# Fitting a nanobody to a MobA-like NTP transferase domain

How does a binder grip a surface where charged side chains sit among greasy ones? Covering a nonpolar patch usually pays, but a polar group stripped of its water needs a new partner. That is the problem posed by this stretch of helices and loops on a MobA-like NTP transferase domain-containing protein from Planctomycetota.

Target sequence: MRSDLPKVLHQAAGRPLVRWVVDAARQAGARPIVLVVGYGRDQVKEALAGEEDLRFVTQEEQLGTGHAVGQAESLVRESGAEDVFVLCGDGPLVRPETLERLARRRRETGAACALATATLDDPSGYGRTLRDEGGRFLGFVEEKNATPQQLAIREVNPSYYCFEVGPLFAALGKVERDAVSGEFYLTDVPPLLAKQGCRVEVVEGIEPEEALSVNTPQQLAQAEQALLRRVEGPAGR

Starting nanobody (VHH): EVQLVESGGGLVQAGGSLRLSCVASGITFSISGMAWYRQPPGNERDWVATILDDVTFYADSVKGRFTVSRDNAKNTLYLQMNSLEPEDTATYYCWDLYREIWGQGTLVTVSS

Predicted starting complex, target first:
């Protein structure tokens, strides 16, 4: 992206990226929807003004995704919600059906976390899903921290999560700064929950197109074409 | 229960105009995506136009002639159809994009 605009306000199919994410969350039944904003907070608030189900919190320091989610704790707890979806604003192709599958899987199994994975031909730019030789989920590794062997992993984390509220925020308080980046990563939460004896569920097989995260003009164009197909709805018959 | 009811169809001469309405009950329009489709006699339903918030999308065959709009206070979706052609003859349906429900349809006949 080559603009002073926050990335999530760049437009695809005439709408800001974050608007598509908010709509998917809303359609999946999320209320309220909390936006954690840093750079360009006023621009994001202005773009989404007038919507009663939205709340905004500021992340004043760029201390990573875990820190960002932690900024929302008070609002989430005050809402009385037992579940929380956690999504990135730059993934405009997330489907409400995927979010509903995550919530359903969590409720049916009693899991503290349900998360989605997708298998991509080119996983560049995504966190990699780690599994043992038997296929058991071990966690994620951020691309910045991945070994050459881990970079070859095609199963990625598109950052679609449904957490139980209490366990999420308790675990966030225990996440340590990454030794390389100095950041607190949300991706450290699911394995931490598992170590504490909580159940973590993986919903595999998210379509590659749905997992697209927009970071380049090329990815924006790809997202736009996919979104244009969605606005047409079903063909007649 | 959510229901969609179309109205405003009728017979019109080529070159004429019609305005279709779709009244929705049981939903909040301010956050819904809505669309118009049409089914020509003996054919499948074809997409015509979609409105999401203030952003509109149109099939190539109707661009410049049709305008989709809405009035959230009345829970009403509109389709303004100008410069009508006989090929526009069809039953027109509104559709709730997110709830995936159809209206009953309103017939538009454009005579030569």
């Amino acid at each position: 992206m080559r603009s002073d605009l926050p990335k999530v306000l760049h437009q695809a199919a005439g709408r800001p990226l974050v608007r598509w994410v908010v709509d998917a969350a809303r359609q999946a039944g999320a209320r309220p929807i909390v936006l954690v904003v840093g750079y360009g907070r006023d621009q994001v608030k202005e773009a989404l003004a007038g919507e009663e189900d939205l709340r905004f919190v500021t992340q004043e320091e760029q201390l990573g995704t875990g820190h960002a989610v932690g900024q929302a704790e008070s609002l989430v707890r005050e809402s009385g919600a037992e579940d929380v979806f956690v999504l990135c604003g730059d993934g405009p192709l997330v489907r409400p059906e995927t979010l509903e599958r995550l919530a359903r899987r969590r409720r049916e199994t009693g899991a503290a976390c349900a998360l989605a994975t997708a298998t991509l031909d080119d996983p560049s730019g995504y966190g990699r899903t780690l599994r043992d030789e038997g296929g058991r989920f071990l966690g994620f590794v951020e691309e910045k921290n991945a070994t050459p062997q881990q970079l070859a992993i095609r199963e990625v984390n598109p950052s679609y999560y449904c957490f139980e509220v209490g366990p999420l925020f308790a675990a966030l308080g225990k996440v340590e700064r990454d030794a390389v980046s100095g950041e607190f990563y949300l991706t450290d939460v699911p394995p931490l929950l598992a170590k504490q004896g909580c159940r973590v569920e993986v919903v595999e097989g998210i379509e590659p197109e749905e997992a697209l995260s927009v970071n380049t003009p090329q990815q924006l164009a790809q997202a736009e074409q996919a979104l244009l197909r969605r606005v047409e709805g079903p063909a007649g018959r | 229960e959510v229901q969609l009811v179309e109205s405003g169809g009728g017979l019109v001469q080529a070159g004429g105009s019609l305005r279709l309405s779709c009244v929705a009950s049981g939903i909040t329009f301010s956050i819904s995506g809505m669309a118009w489709y049409r089914q020509p006699p003996g054919n499948e339903r074809d997409w015509v136009a979609t409105i999401l918030d203030d952003v509109t999308f149109y099939a190539d065959s109707v661009k410049g002639r049709f305008t989709v709009s809405r009035d959230n206070a009345k829970n009403t979706l509109y389709l303004q159809m100008n410069s009508l052609e006989p090929e526009d003859t069809a039953t027109y349906y509104c559709w709730d994009l997110y709830r995936e429900i159809w209206g009953q349809g309103t017939l538009v006949t454009v005579s030569s």

Every structure and binding verdict here comes from computation rather than experiment. Residues are numbered sequentially along each chain, not by an antibody scheme. Each candidate modifies the baseline, the best design so far.

## 1. Histidine at position 98

Q: The starting nanobody has no reliable pose, so the contacts of its CDR3 residue Tyr98 are unknown. Which binds more tightly, the baseline or a candidate with histidine in place of Tyr98?

A: The baseline is predicted to. The candidate has no dependable pose either, so contacts cannot say why.

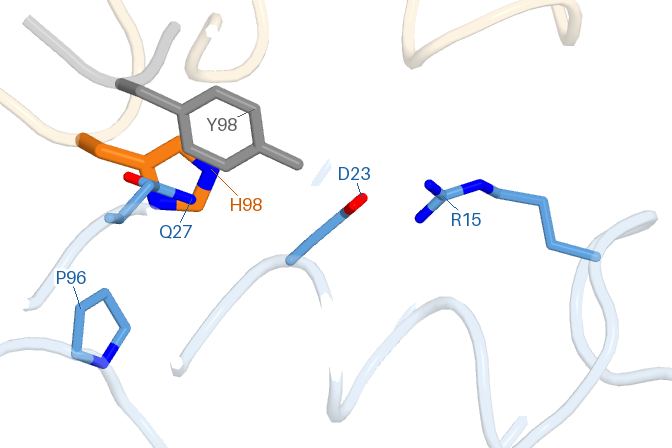
Histidine (orange) in place of Tyr98 (gray), with target Arg15, Asp23, Gln27 and Pro96 (blue). These views use one predicted model apiece and draw its polar contacts as dashes; the text goes by what most predictions agree on, which may be fewer bonds.

## 2. Asparagine at position 50

Q: How does asparagine in place of Thr50, in CDR2, affect the favorability of binding?

A: It is predicted to go down. The nanobody's placement remains uncertain, and threonine stays.

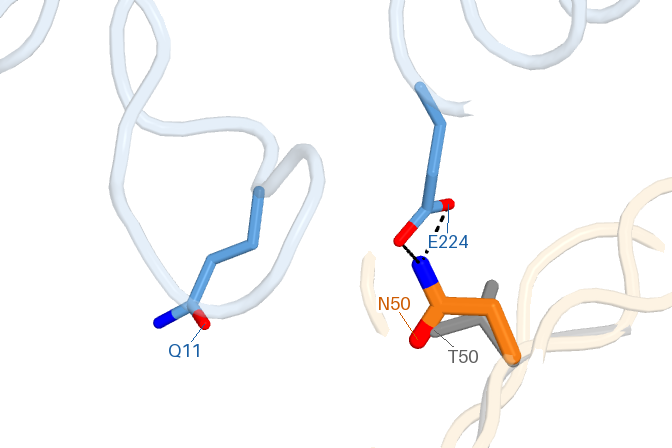
Asparagine in place of Thr50, with the old binder laid onto the new pose, beside target Gln11 and Glu224.

## 3. Tyrosine at position 53

Q: What happens with tyrosine in place of the nanobody's Asp53, in CDR2?

A: Predicted binding stays about the same. Trading a charge for a ring leaves the pose unresolved, and the baseline keeps aspartate.

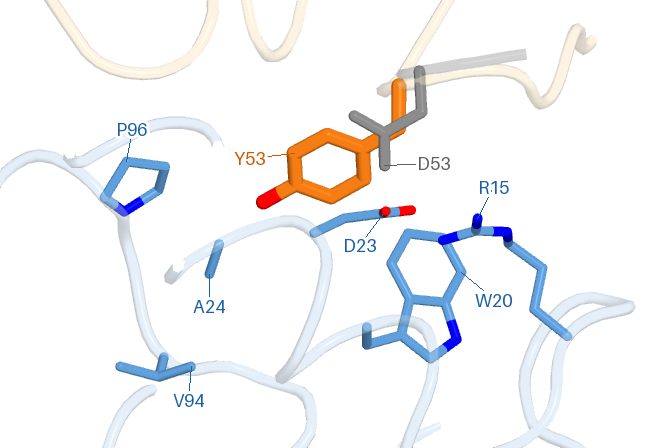
Tyrosine in place of Asp53, with target residues including Arg15, Trp20 and Asp23.

## 4. Asparagine at position 98

Q: Suppose CDR3 carries asparagine in place of Tyr98. What happens to binding?

A: It is computed to decrease. Both smaller, polar substitutes trail tyrosine, hinting that nonpolar bulk helps here, though no trustworthy pose backs this up.

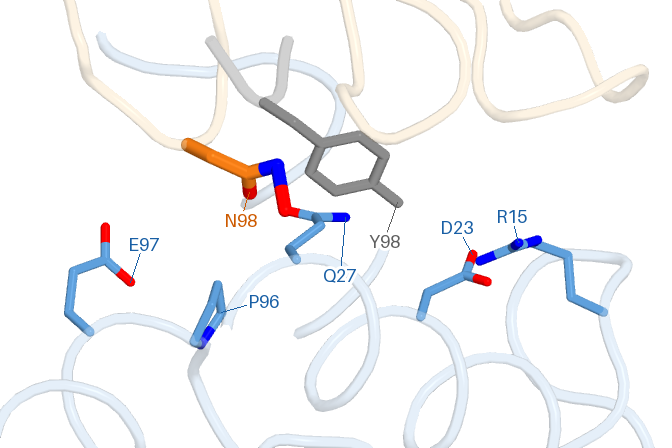
Asparagine in place of Tyr98, with target residues including Arg15, Gln27 and Glu97.

## 5. Leucine at position 31, serine at 57

Q: This candidate has leucine in place of Ile31 in CDR1 and serine in place of Phe57 in CDR2. Does it or the baseline bind more tightly?

A: The prediction favors the baseline. With simultaneous changes and no settled pose, neither replacement can be singled out.

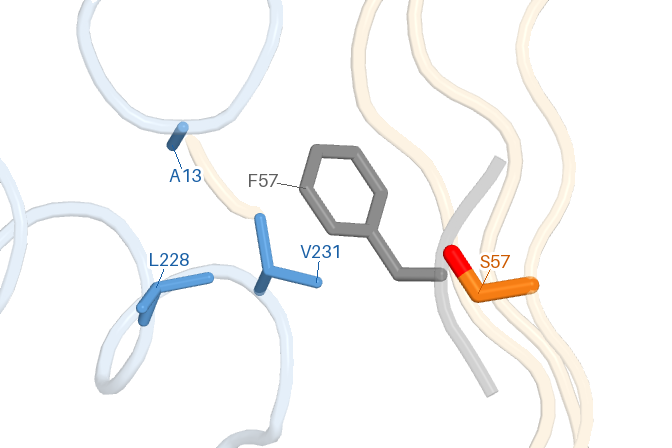
Serine in place of Phe57, with target Ala13, Leu228 and Val231.

## 6. Glutamine at position 31

Q: How does the favorability of binding respond to glutamine in place of Ile31, in CDR1?

A: It is predicted to rise, and this becomes the baseline. A credible pose emerges, with Gln31 resting against target Arg26. A polar amide plausibly suits that charged neighborhood better than a hydrocarbon does.

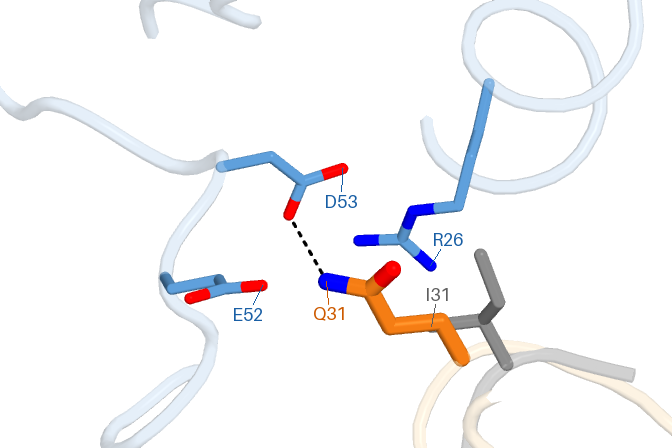
Glutamine in place of Ile31, with target Arg26, Glu52 and Asp53.

## 7. Tyrosine at position 57

Q: In CDR2, Phe57 lies against target Ala13, Leu228 and Val231. What happens with tyrosine in its place?

A: Predicted binding goes up, and tyrosine is carried forward. The ring keeps those nonpolar contacts and adds a hydrogen bond to the backbone of target Ala13. That bond probably explains the gain, which comes despite a lost salt bridge between nanobody Glu100 and target Arg237.

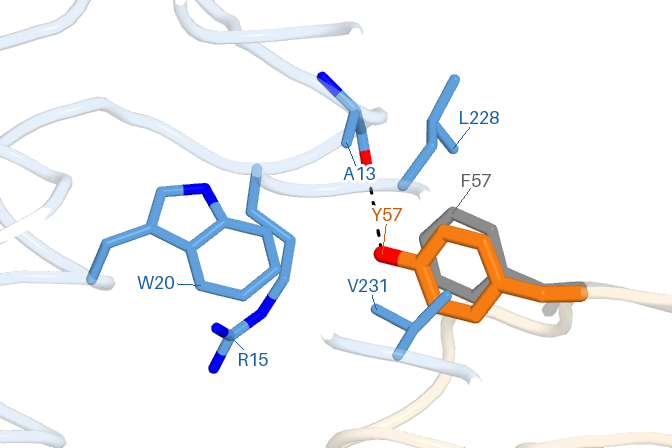
Tyrosine in place of Phe57, with target residues including Ala13, Leu228 and Val231.

## 8. Alanine at position 50

Q: The nanobody's Thr50 sits against target Val231 and hydrogen-bonds to its backbone. Suppose alanine takes its place: what follows?

A: Computed binding decreases, so threonine stays. Alanine only grazes Val231 and the hydrogen bond disappears, suggesting that threonine's hydroxyl, its extra bulk or both matter.

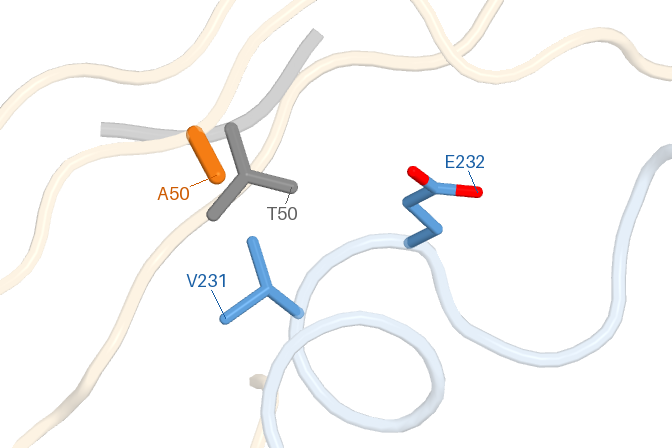
Alanine in place of Thr50, with target Val231 and Glu232.

## 9. Isoleucine at position 50, phenylalanine at 57

Q: Thr50 and Tyr57 hydrogen-bond to the target backbone at Val231 and Ala13, respectively. With isoleucine in place of Thr50 and phenylalanine in place of Tyr57, which binds more tightly, candidate or baseline?

A: The baseline, by a large predicted margin, and the candidate has no reliable pose. Both hydroxyls are gone. However, candidate 6 holds a pose with Phe57 and differs only at position 50, which implicates isoleucine, perhaps because it is bulkier and its side chain cannot hydrogen-bond.

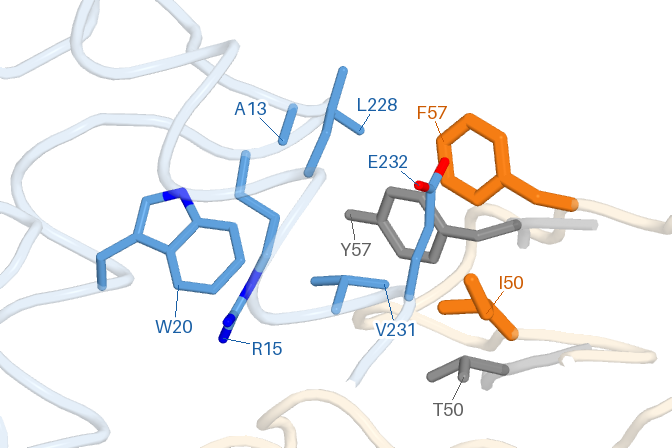
Isoleucine in place of Thr50 and phenylalanine in place of Tyr57, with target residues including Ala13, Leu228 and Val231.

## 10. Asparagine at position 57

Q: Tyr57 covers target Ala13, Leu228 and Val231. How does asparagine in its place affect the favorability of binding?

A: It falls sharply in the prediction, and the pose becomes uncertain. Asparagine can form hydrogen bonds, but presumably lacks the reach and nonpolar surface for this patch.

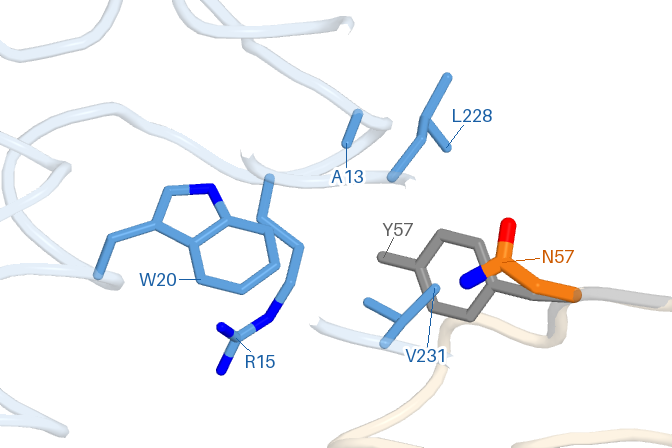
Asparagine in place of Tyr57, laid onto the baseline's pose, with target residues including Ala13, Leu228 and Val231.

## 11. Phenylalanine at position 97

Q: In CDR3, Leu97 only brushes target Arg230 and Val231. What happens with phenylalanine in its place?

A: Binding is expected to go up, giving a new baseline. Phe97 settles against target Val231 and Gly233, so the larger ring seems to close a gap that leucine leaves open.

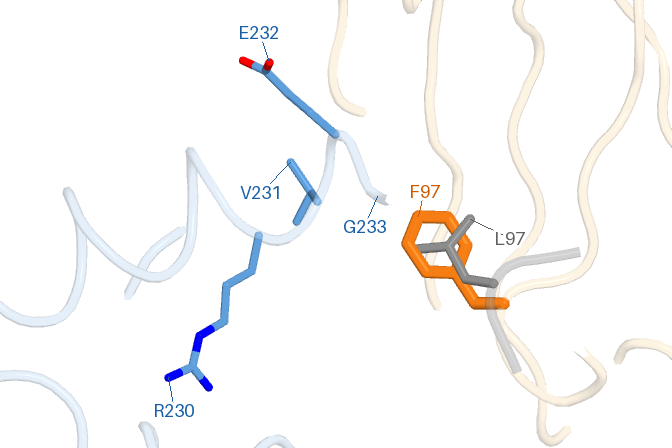
Phenylalanine in place of Leu97, with target Arg230, Val231, Glu232 and Gly233.

## 12. Leucine at position 98, lysine at 100

Q: In CDR3, Tyr98 contacts target Gln27, while Glu100 sits near the similarly negative target Glu97. Suppose the nanobody has leucine in place of Tyr98 and lysine in place of Glu100. What happens?

A: Predicted binding increases, and both replacements are kept. Leu98 lies against target Arg26 and Gln27, while Lys100 lightly touches target Glu97 and Glu100. Target Val231 gains contact with framework Trp47 and loses it with Phe97. Relief of charge repulsion and better packing are both plausible causes, but neither replacement is tested alone.

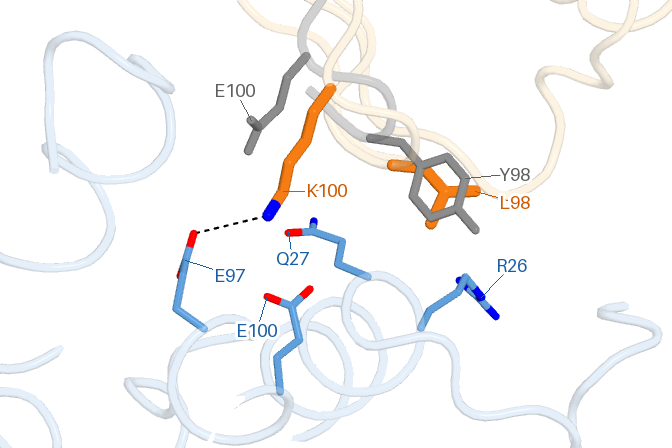
Leucine in place of Tyr98 and lysine in place of Glu100, with target Arg26, Gln27, Glu97 and Glu100.

## 13. Isoleucine at position 97

Q: Phe97 now rests on target Gly233. Which binds more tightly, the baseline or a candidate with isoleucine in place of Phe97?

A: The baseline does, as modelled. Ile97 makes only a glancing contact with target Gln27, and nanobody Gln31 loses a hydrogen bond to target Asp53. Like leucine, isoleucine may lack the ring's reach and flat face.

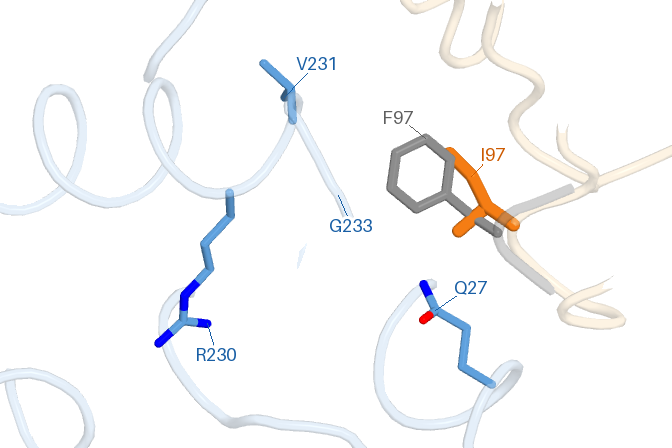
Isoleucine in place of Phe97, with target Gln27, Arg230, Val231 and Gly233.

## 14. Arginine at positions 57 and 97

Q: Tyr57 meets target Ala13, Leu228 and Val231, and Phe97 meets target Gly233. How does arginine in place of each affect the favorability of binding?

A: It is predicted to drop steeply, and the pose shifts. Arg57 contacts target Leu228 and forms a salt bridge with Glu232 but abandons Ala13, while Arg97 lies against target Val231. The nanobody's Gln31 trades target Arg26 and Asp53 for Arg15 and Arg19, and its Tyr37 moves a hydrogen bond from the target backbone at Glu232 to Gly233. The new polar contacts apparently cannot repay the loss of both rings, though the blame cannot be divided.

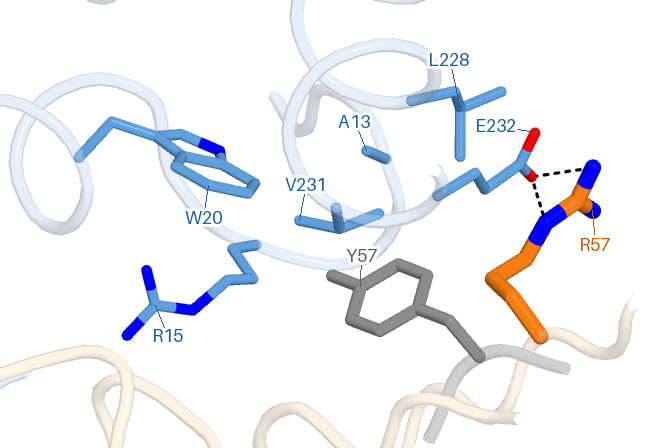
Arginine in place of Tyr57, with target residues including Ala13, Leu228 and Glu232.

## What this target wants

The best design is candidate 12, carrying Gln31, Tyr57, Phe97, Leu98 and Lys100. It is predicted to bind far better than the start, and its modelled interface is moderately confident.

Final sequence: EVQLVESGGGLVQAGGSLRLSCVASGITFSQSGMAWYRQPPGNERDWVATILDDVTYYADSVKGRFTVSRDNAKNTLYLQMNSLEPEDTATYYCWDFLRKIWGQGTLVTVSS

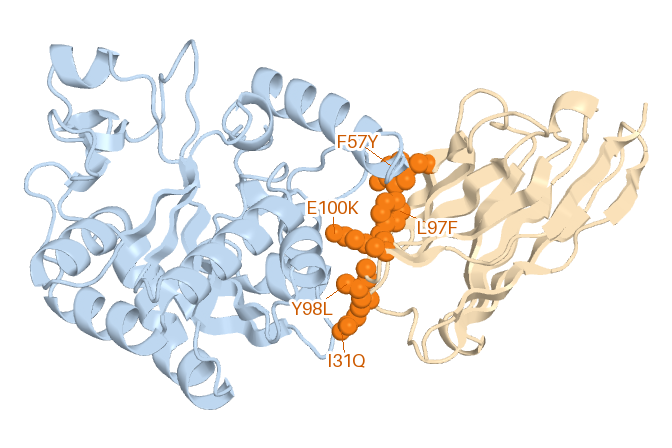
The final complex, with the target pale blue, the nanobody pale orange and side chains that differ from the start as orange spheres.

The predictions favor side chains that combine packing with a hydrogen bond: tyrosine at 57 on the target's Ala13, Leu228 and Val231 patch, threonine at 50 against target Val231, and glutamine at 31 beside target Arg26 and Asp53. In CDR3, they favor an aromatic ring at 97 and, as a pair, leucine at 98 with lysine at 100.

Unchanged residues complete the modelled interface. The nanobody's Asp53 forms salt bridges with target Arg15 and Arg19, although it sits near target Glu51, and its Leu52 and Val55 also contact Arg15. Its Tyr37, Trp47, Trp95 and Trp102 meet the target between Val231 and Pro234.

The predictions discourage alanine or isoleucine at 50, a short polar residue at 57, branched aliphatic residues at 97, and exchanging the rings at 57 and 97 together for arginines.